# Fitting a helical minibinder to a probable zinc-binding domain

A tyrosine stands out from one of the target's helices, offering a binder both an aromatic ring to lean against and a hydroxyl for hydrogen bonding. The target is a probable zinc-binding domain-containing protein from Gammaproteobacteria, and the sequence here may be just one domain of it.

Target sequence: MPKRKTIDRPYVKHPRYGDKPVPSGEKISSEDLKRAHWRYNGLKIFPETAIRADVTKQNYAIYPREVYVDIEEHCRNCGRPFIFFAREQKYWFEVLGFWVDAHCTKCVECRKKEHEIKWMQMRYQALVALEKRSITESKELKAIAMELYQLGYIRDARKFSSNLK

Starting 77-residue binder: MTEKERAQVLEVKNLAYHLAFRALKGDDPSKEEIEEAKRKTISALKTVESEEAKRLLAKYYTVLERLEEFLEEWARE

Structure prediction before any mutation:
């Protein structure tokens, strides 16, 4: 039987990385963490979570980010506390190729909502760019344009009215 | 780069990052979905002529390869 049935979780749960700092098992010296920490100055970090980066996969102008470490943050959108996980930083900078200056200001739940909006915006642009649209594509364009208008990302309702013509 | 090349590059970019974002939120794309995106990227590489378009498409192909590698490593954990 599990010892605990009710969980009160102060951090927004990340579906991939969890809801709390977990020691990495990597041995990162205080000096290496201190060097990497100039990027983390003034942030609450969990040193035991530190992992070494593969800087050969990073995009940076002058200085790579040599170490990732869990950072406690508060979501700019919903205010809930969350962790910008070291393993998520590794994903951002080594898989997605984001510039290492990028920082996470919103929890994963708020980012999911933003991703849906961004995907709609990109789909909208792709549909508008078509020289000829099928009936299905025209209906999709109208629906996306209306949704973006209702969310405030399109300010001119005539844009989806002209798409009917 | 031509307007046609720009559209091809943007389509590949949007697809690659859509799959990568799904993985980030725990909605892992299948191996088949990643392979299809790779095929689309290779197809675009065969048709574009400008060096800028080729560099961008190679960048997005790298994202897809690293995404596949990431998901395979995750599965072994």
């Amino acid at each position: 039987m599990p010892k605990r049935k009710t969980i009160d979780r102060p951090y927004v749960k990340h579906p991939r990385y969890g809801d709390k700092p977990v020691p990495s098992g990597e041995k990162i010296s205080s000096e290496d963490l201190k060097r990497a920490h100039w990027r983390y100055n003034g942030l609450k970090i969990f040193p035991e979570t530190a992992i070494r980066a593969d800087v050969t996969k990073q995009n940076y102008a002058i200085y790579p980010r040599e170490v990732y470490v869990d950072i406690e943050e508060h979501c700019r959108n919903c205010g809930r506390p969350f962790i910008f996980f070291a393993r998520e930083q590794k994903y951002w900078f080594e898989v997605l190729g984001f510039w290492v200056d990028a920082h996470c200001t919103k929890c994963v739940e708020c980012r999911k909502k933003e991703h849906e909006i961004k995907w709609m915006q990109m789909r909208y642009q792709a549909l508008v760019a078509l020289e000829k649209r099928s009936i299905t594509e025209s209906k999709e364009l109208k629906a996306i344009a209306m949704e973006l208008y209702q969310l405030g990302y399109i300010r001119d309702a005539r844009k989806f009215s002209s798409n009917l013509k | 780069m031509t307007e046609k090349e720009r559209a091809q590059v943007l389509e590949v970019k949007n697809l690659a990052y859509h799959l990568a974002f799904r993985a980030l939120k725990g909605d892992d794309p299948s191996k088949e979905e990643i392979e299809e995106a790779k095929r689309k990227t290779i197809s675009a590489l065969k048709t574009v002529e400008s060096e800028e378009a080729k560099r961008l498409l190679a960048k997005y192909y790298t994202v897809l390869e690293r995404l596949e590698e990431f998901l395979e490593e995750w599965a072994r954990e």

Every structure and binding outcome here is a computed prediction, with nothing measured in an assay.

That tyrosine is the target's Y91. The site also includes hydrophobic V95, L96 and F98, a loop carrying R16, and a helical stretch bearing K112, H115, W119 and M122. The binder meets it mainly with helices 1 and 3. Each round makes substitutions in the parent, the best design so far.

## Around the target's Y91

In round 1, A20W/K25T in binder helix 1 produces tighter predicted binding than the starting design. A20 reached the target's Y91 through a backbone hydrogen bond, whereas W20 lies against Y91, V95 and L96, a hydrophobic surface well suited to a broad indole ring. Position 25 trades the target's K112 for V108, removing a lysine from beside another lysine. Either change could help, and both are carried forward.

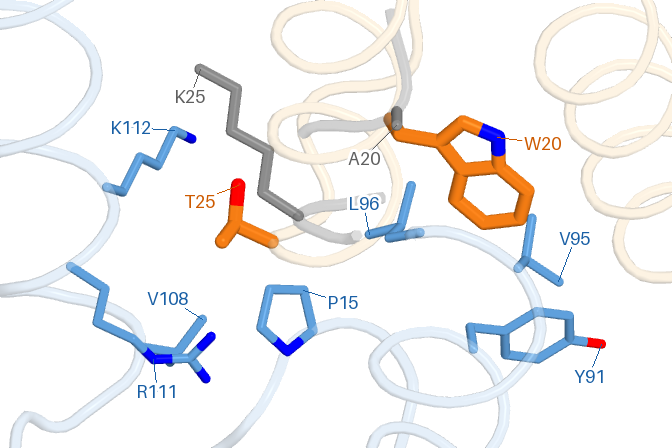
A20W/K25T near the target's Y91, V95, L96, V108 and K112, with old side chains gray, new ones orange and target residues blue. Dashes in these pictures mark polar contacts in a single prediction; the text follows the consensus of the predictions, so the two can differ.

In round 2, the binder with F70A is predicted to outbind the parent. F70, in helix 3, touched the target's R16 and Y91; alanine keeps only Y91. The binder's W74 meanwhile moves its contact from the target's Y17 to Y91. Removing the phenyl ring may give W74 room to settle there. F70A joins the parent.

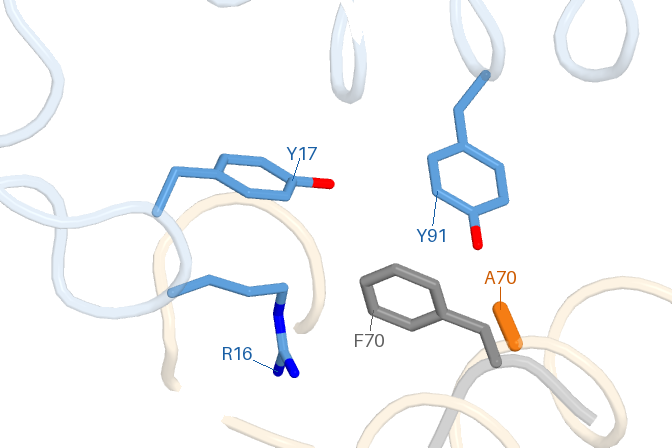
F70A with the target's R16, Y17 and Y91.

In round 3, the predicted effect of N14F/W74N on binding is strongly negative. In helix 1, F14 adds the target's W119 to the M122 contact that asparagine made. In helix 3, however, N74 only grazes R16, R87 and Y91, where tryptophan rested against R16 and Y91. Losing a ring suited to both arginine and tyrosine is the likelier cause, though the pair is not separated. Both are dropped.

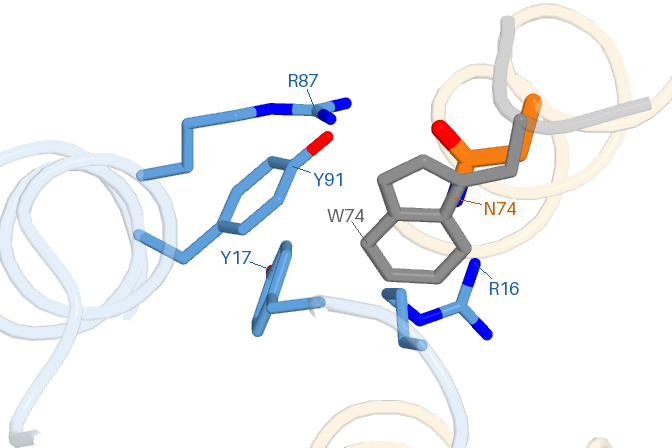
W74N with the target's R16, Y17, R87 and Y91.

Round 4 evaluates L67A, and this binder is expected to bind far more weakly than the parent. L67, in helix 3, has no consistent target contact, and alanine merely brushes V95. The losses appear in helix 1: the binder's Y17 gives up its hydrogen bond and packing with the target's L96, and L15 leaves W119. L67 probably supports the binder's own helical arrangement, showing how a residue can matter indirectly. Leucine stays.

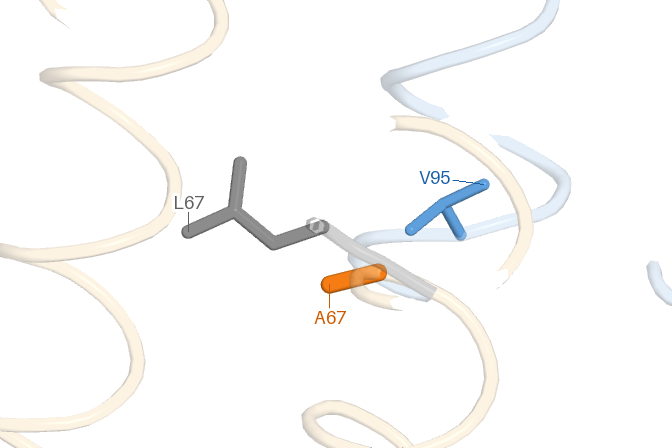
L67A beside the target's V95.

Should round 5's L24F/R66Y be adopted, the target is predicted to be held about equally tightly. L24, in helix 1, made a backbone hydrogen bond to the target's H14; F24 instead spreads across E88, Y91, W92 and L96. Y66, in helix 3, meets V95 just as arginine did. The broader contact brings no evident net benefit, and the parent is unchanged.

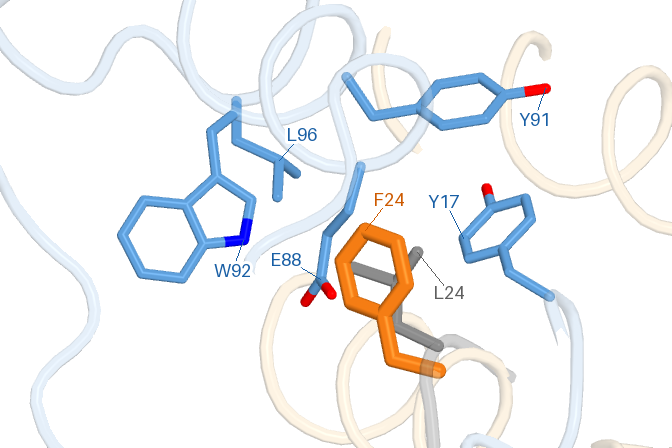
L24F among the target's Y17, E88, Y91, W92 and L96.

## Helix 1 along the target's H115 and W119

Introduced in round 6, H18L/F21Q gives a predicted affinity that is roughly conserved. L18 loses histidine's hydrogen bond to the target's H115 but touches H115, K118, W119 and M122. Q21 keeps phenylalanine's contact with H115 and turns its contact with R111 into a hydrogen bond. Polar and nonpolar interactions swap places and may offset each other. The pair is not kept.

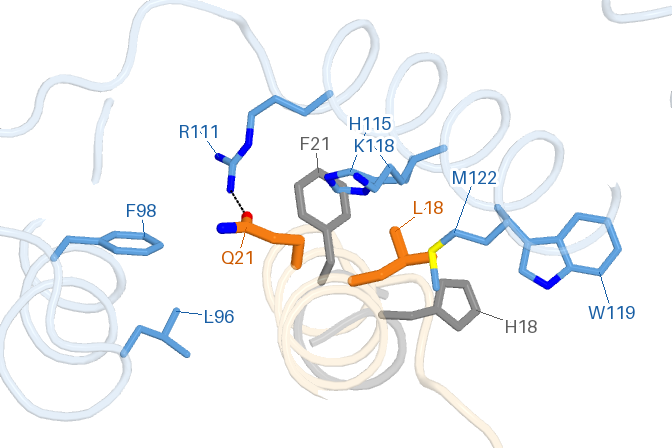
H18L/F21Q with the target's R111, H115, K118, W119 and M122.

In round 7, H18F/A23E produces much looser predicted binding. In the parent, H18 hydrogen-bonds to the target's H115 and leans on W119, while the backbone of A23 bonds to R16. The variant cannot be placed reliably on the target, so contacts cannot explain the result. Glutamate near arginine looks attractive on paper, but it does not rescue this pair, which is discarded.

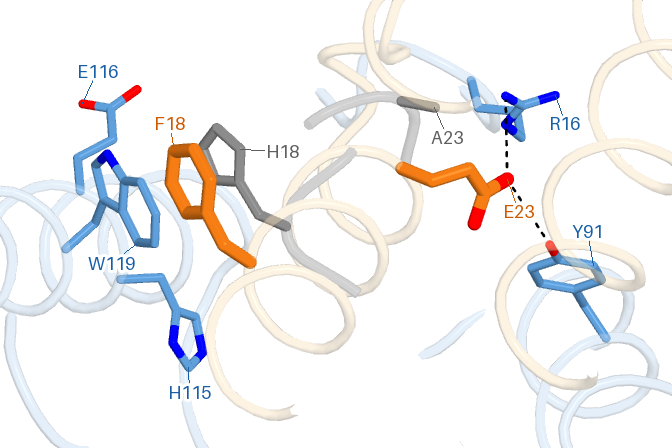
H18F/A23E with the target's R16, Y91, H115 and W119.

## The target's hydrophobic patch and R16 loop

In round 8, the binder with A70N is predicted to fall far short of the parent. Asparagine keeps alanine's contact with the target's Y91 and even adds a hydrogen bond to it. That bond may not repay the cost of taking an amide out of water in a tight space. Alanine has now fared better than both phenylalanine and asparagine, suggesting that small size matters here, and it is retained.

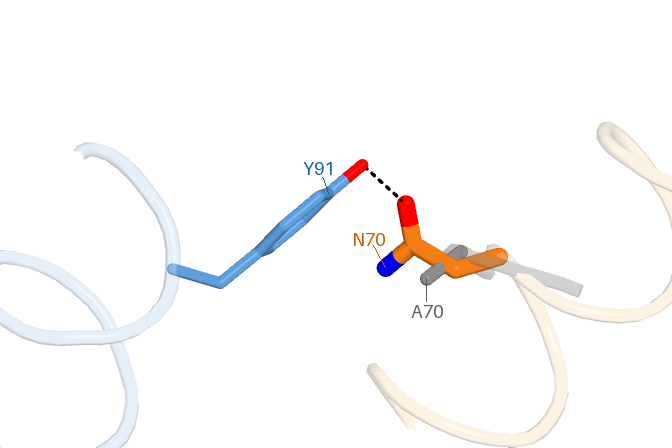
A70N beside the target's Y91.

In round 9, the modelled effect of Y17F/W20Y is strongly negative. Without its hydroxyl, binder residue 17 loses its hydrogen bond to the backbone of the target's L96, and its contact with F98 goes too. Y20 still reaches Y91, V95 and L96, though with a smaller ring than tryptophan. The missing bond, the reduced cover or both could be responsible. Neither substitution is kept.

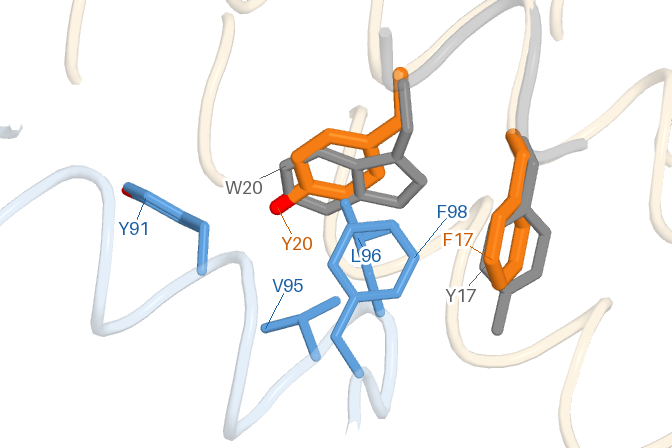
Y17F/W20Y with the target's Y91, V95, L96 and F98.

Round 10 tests F21Y/A23K, which is computed to bind much more weakly than the parent. Y21 touches the target's R111 and H115, as phenylalanine did. K23 loses alanine's backbone hydrogen bond to R16 and puts a positive charge close to that arginine, while the binder's W74 slips off Y91. Disruption beside R16 is a plausible cause, although F21Y may contribute. The parent stands.

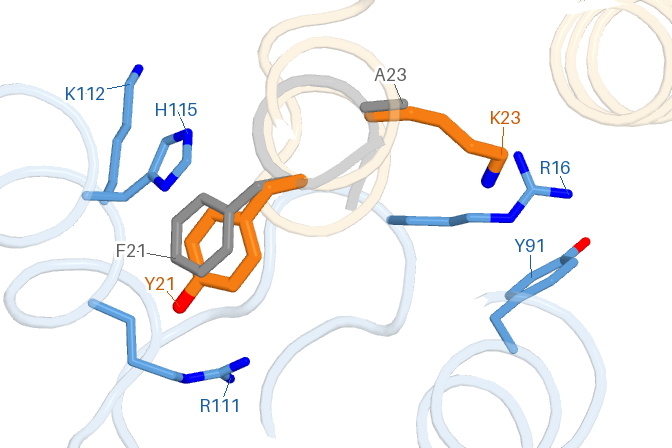
F21Y/A23K with the target's R16, Y91, R111 and H115.

With round 11's W20Y/W74F, the target is expected to be held far more weakly. F74 preserves tryptophan's contacts with the target's R16 and Y91, but Y20 keeps only L96, letting go of Y91 and V95. The binder's Y17 also leaves F98, and L15 leaves W119. Shrinking both rings seems to loosen the fit along helix 1, so both tryptophans remain.

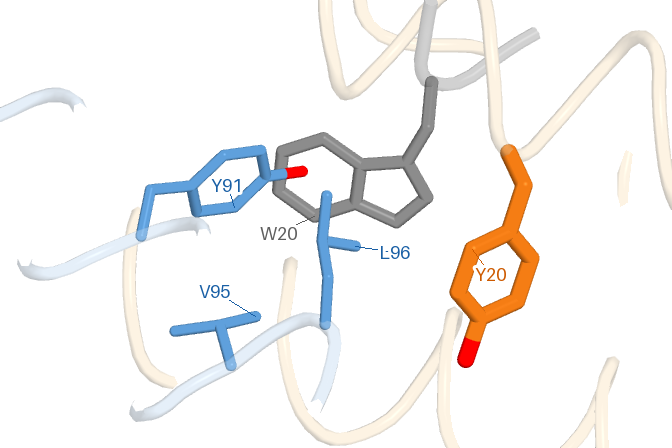
W20Y with the target's Y91, V95 and L96.

Introduced in round 12, L15V/A23I leaves predicted affinity severely compromised. The shorter V15 only skims the target's W119, which leucine contacted firmly. I23 retains the backbone hydrogen bond to R16, so its contacts reveal no fault. Both new residues branch at the beta carbon and favor helices less than those they replace, which may add to the cost. Both are set aside.

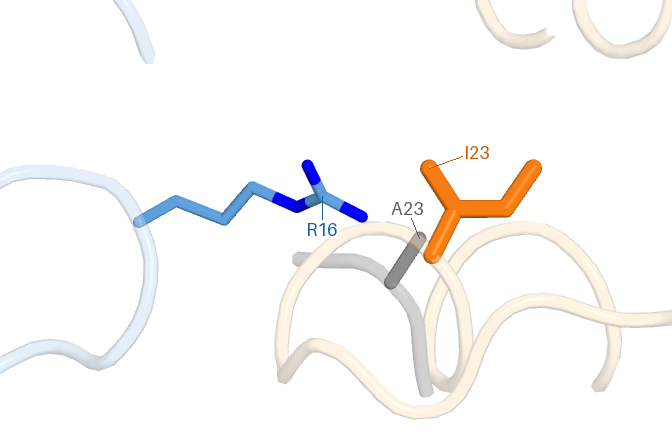
A23I beside the target's R16.

In round 13, W20A/F21Y produces far looser predicted binding. Returning to alanine restores the backbone hydrogen bond to the target's Y91 but gives up tryptophan's packing across Y91, V95 and L96. Y21 keeps H115 and loses R111, and the binder's A70 also parts from Y91. The result fits an important role for W20, with the caveat that F21Y appeared in another large loss. The parent keeps W20 and F21.

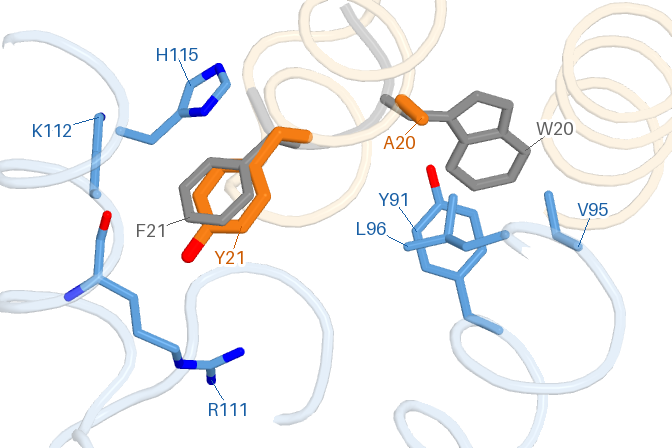
W20A/F21Y with the target's Y91, V95, L96, R111 and H115.

## From the target's K112 back to R16

In round 14, the binder with T25E/V63I is predicted to outbind the parent. E25 touches the target's V108 and K112, as threonine does in the parent; its negative charge should suit the nearby lysine, although no salt bridge appears. I63, in helix 3, makes only glancing contact with V95 and L96, like valine before it. Elsewhere, the binder's E73 gains a hydrogen bond to Y91 and W74 gains one to the target's Y17, while L24 loses its backbone bond to H14. Helix 3 may be better seated, but neither substitution can claim sole credit. Both enter the parent.

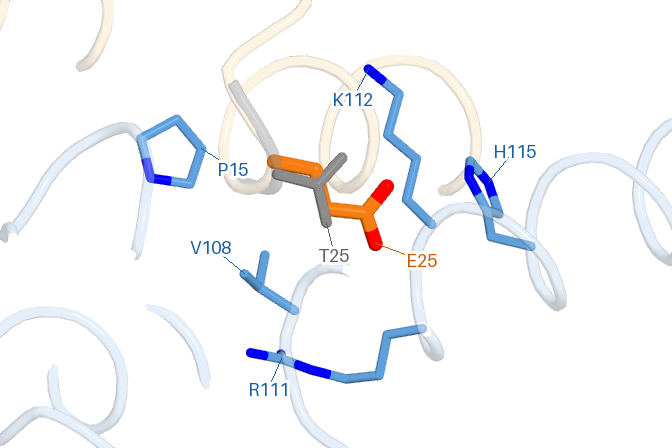
T25E with the target's V108, R111, K112 and H115.

In round 15, the predicted effect of L24V is negative. Leucine rests against the target's Y91, while valine only brushes H14, P15, R16 and E88. The binder's W74 also loses its hydrogen bond to the target's Y17. Since the larger phenylalanine was tolerated alongside R66Y, this position probably needs enough reach to meet Y91. Leucine is kept.

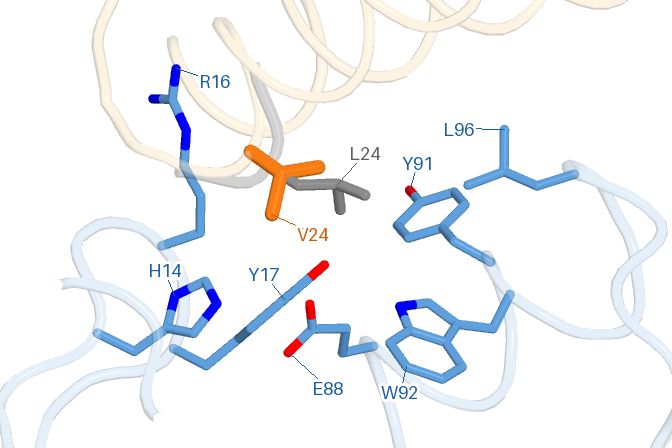
L24V with the target's H14, R16, Y17, E88 and Y91.

Round 16 evaluates F21M/K40R, which is expected to bind about as strongly as the parent. Methionine keeps the target's H115 but loses the F98 contact that F21 makes in this parent. In helix 2, R40 leaves a positive charge near the target's R123, just as lysine did. An aromatic ring at position 21 appears dispensable, but the pair offers no gain and is not adopted.

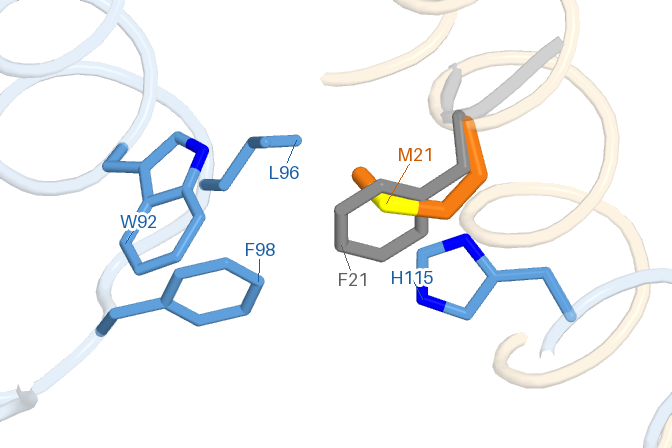
F21M with the target's W92, L96, F98 and H115.

Should round 17's A23R be adopted, the target is predicted to be held much more weakly. Arginine keeps alanine's backbone hydrogen bond to the target's R16, but presses its own positive side chain against that residue. The binder's E73 and W74 both lose Y91, and W74 loses its bond to the target's Y17. Repulsion may contribute, yet variants with glutamate or isoleucine here also fared badly, albeit with second substitutions, so bulk may be the shared problem. Alanine stays.

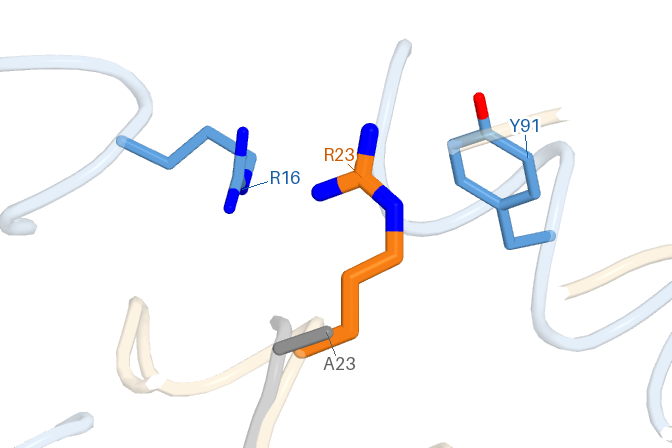
A23R with the target's R16 and Y91.

## What this target asks of a binder

The best design is the one from round 14, carrying A20W/K25E/V63I/F70A relative to the start. It is predicted to bind far better than the starting binder, with a confidently modelled interface.

Its sequence: MTEKERAQVLEVKNLAYHLWFRALEGDDPSKEEIEEAKRKTISALKTVESEEAKRLLAKYYTILERLEEALEEWARE

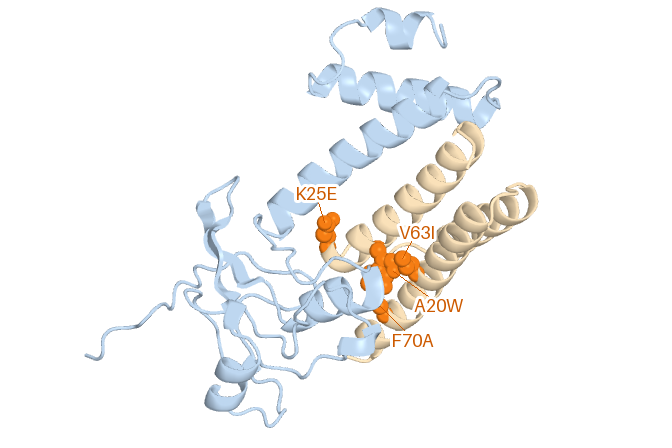
The whole final complex, with the target pale blue, the binder pale orange and side chains that differ from the start as orange spheres.

The predictions favor surrounding the target's Y91 with complementary shapes: a large tryptophan at binder position 20 that also covers V95 and L96, a hydrophobic side chain with leucine's reach at 24, a small alanine at 70, and tryptophan at 74 spanning Y91 and R16. They also favor tyrosine at 17, bonding to the backbone of L96, and leucine at 15 against W119. The evidence for positions 15, 17, 20 and 74 comes from paired substitutions, so it is less certain.

Around this core, the favored design places acidic binder residues near basic target ones: E11 with R123, E25 near K112, D28 with R16 and E77 with R87. Binder positions 18, 21 and 66 accept some alternatives without predicted gain.

The predictions argue against bulk or positive charge at position 23, a large or polar residue at 70, and shortening L24 or the supporting L67. An added hydrogen bond or a wider contact seems worthwhile only when it leaves the fit around Y91 and L96 intact.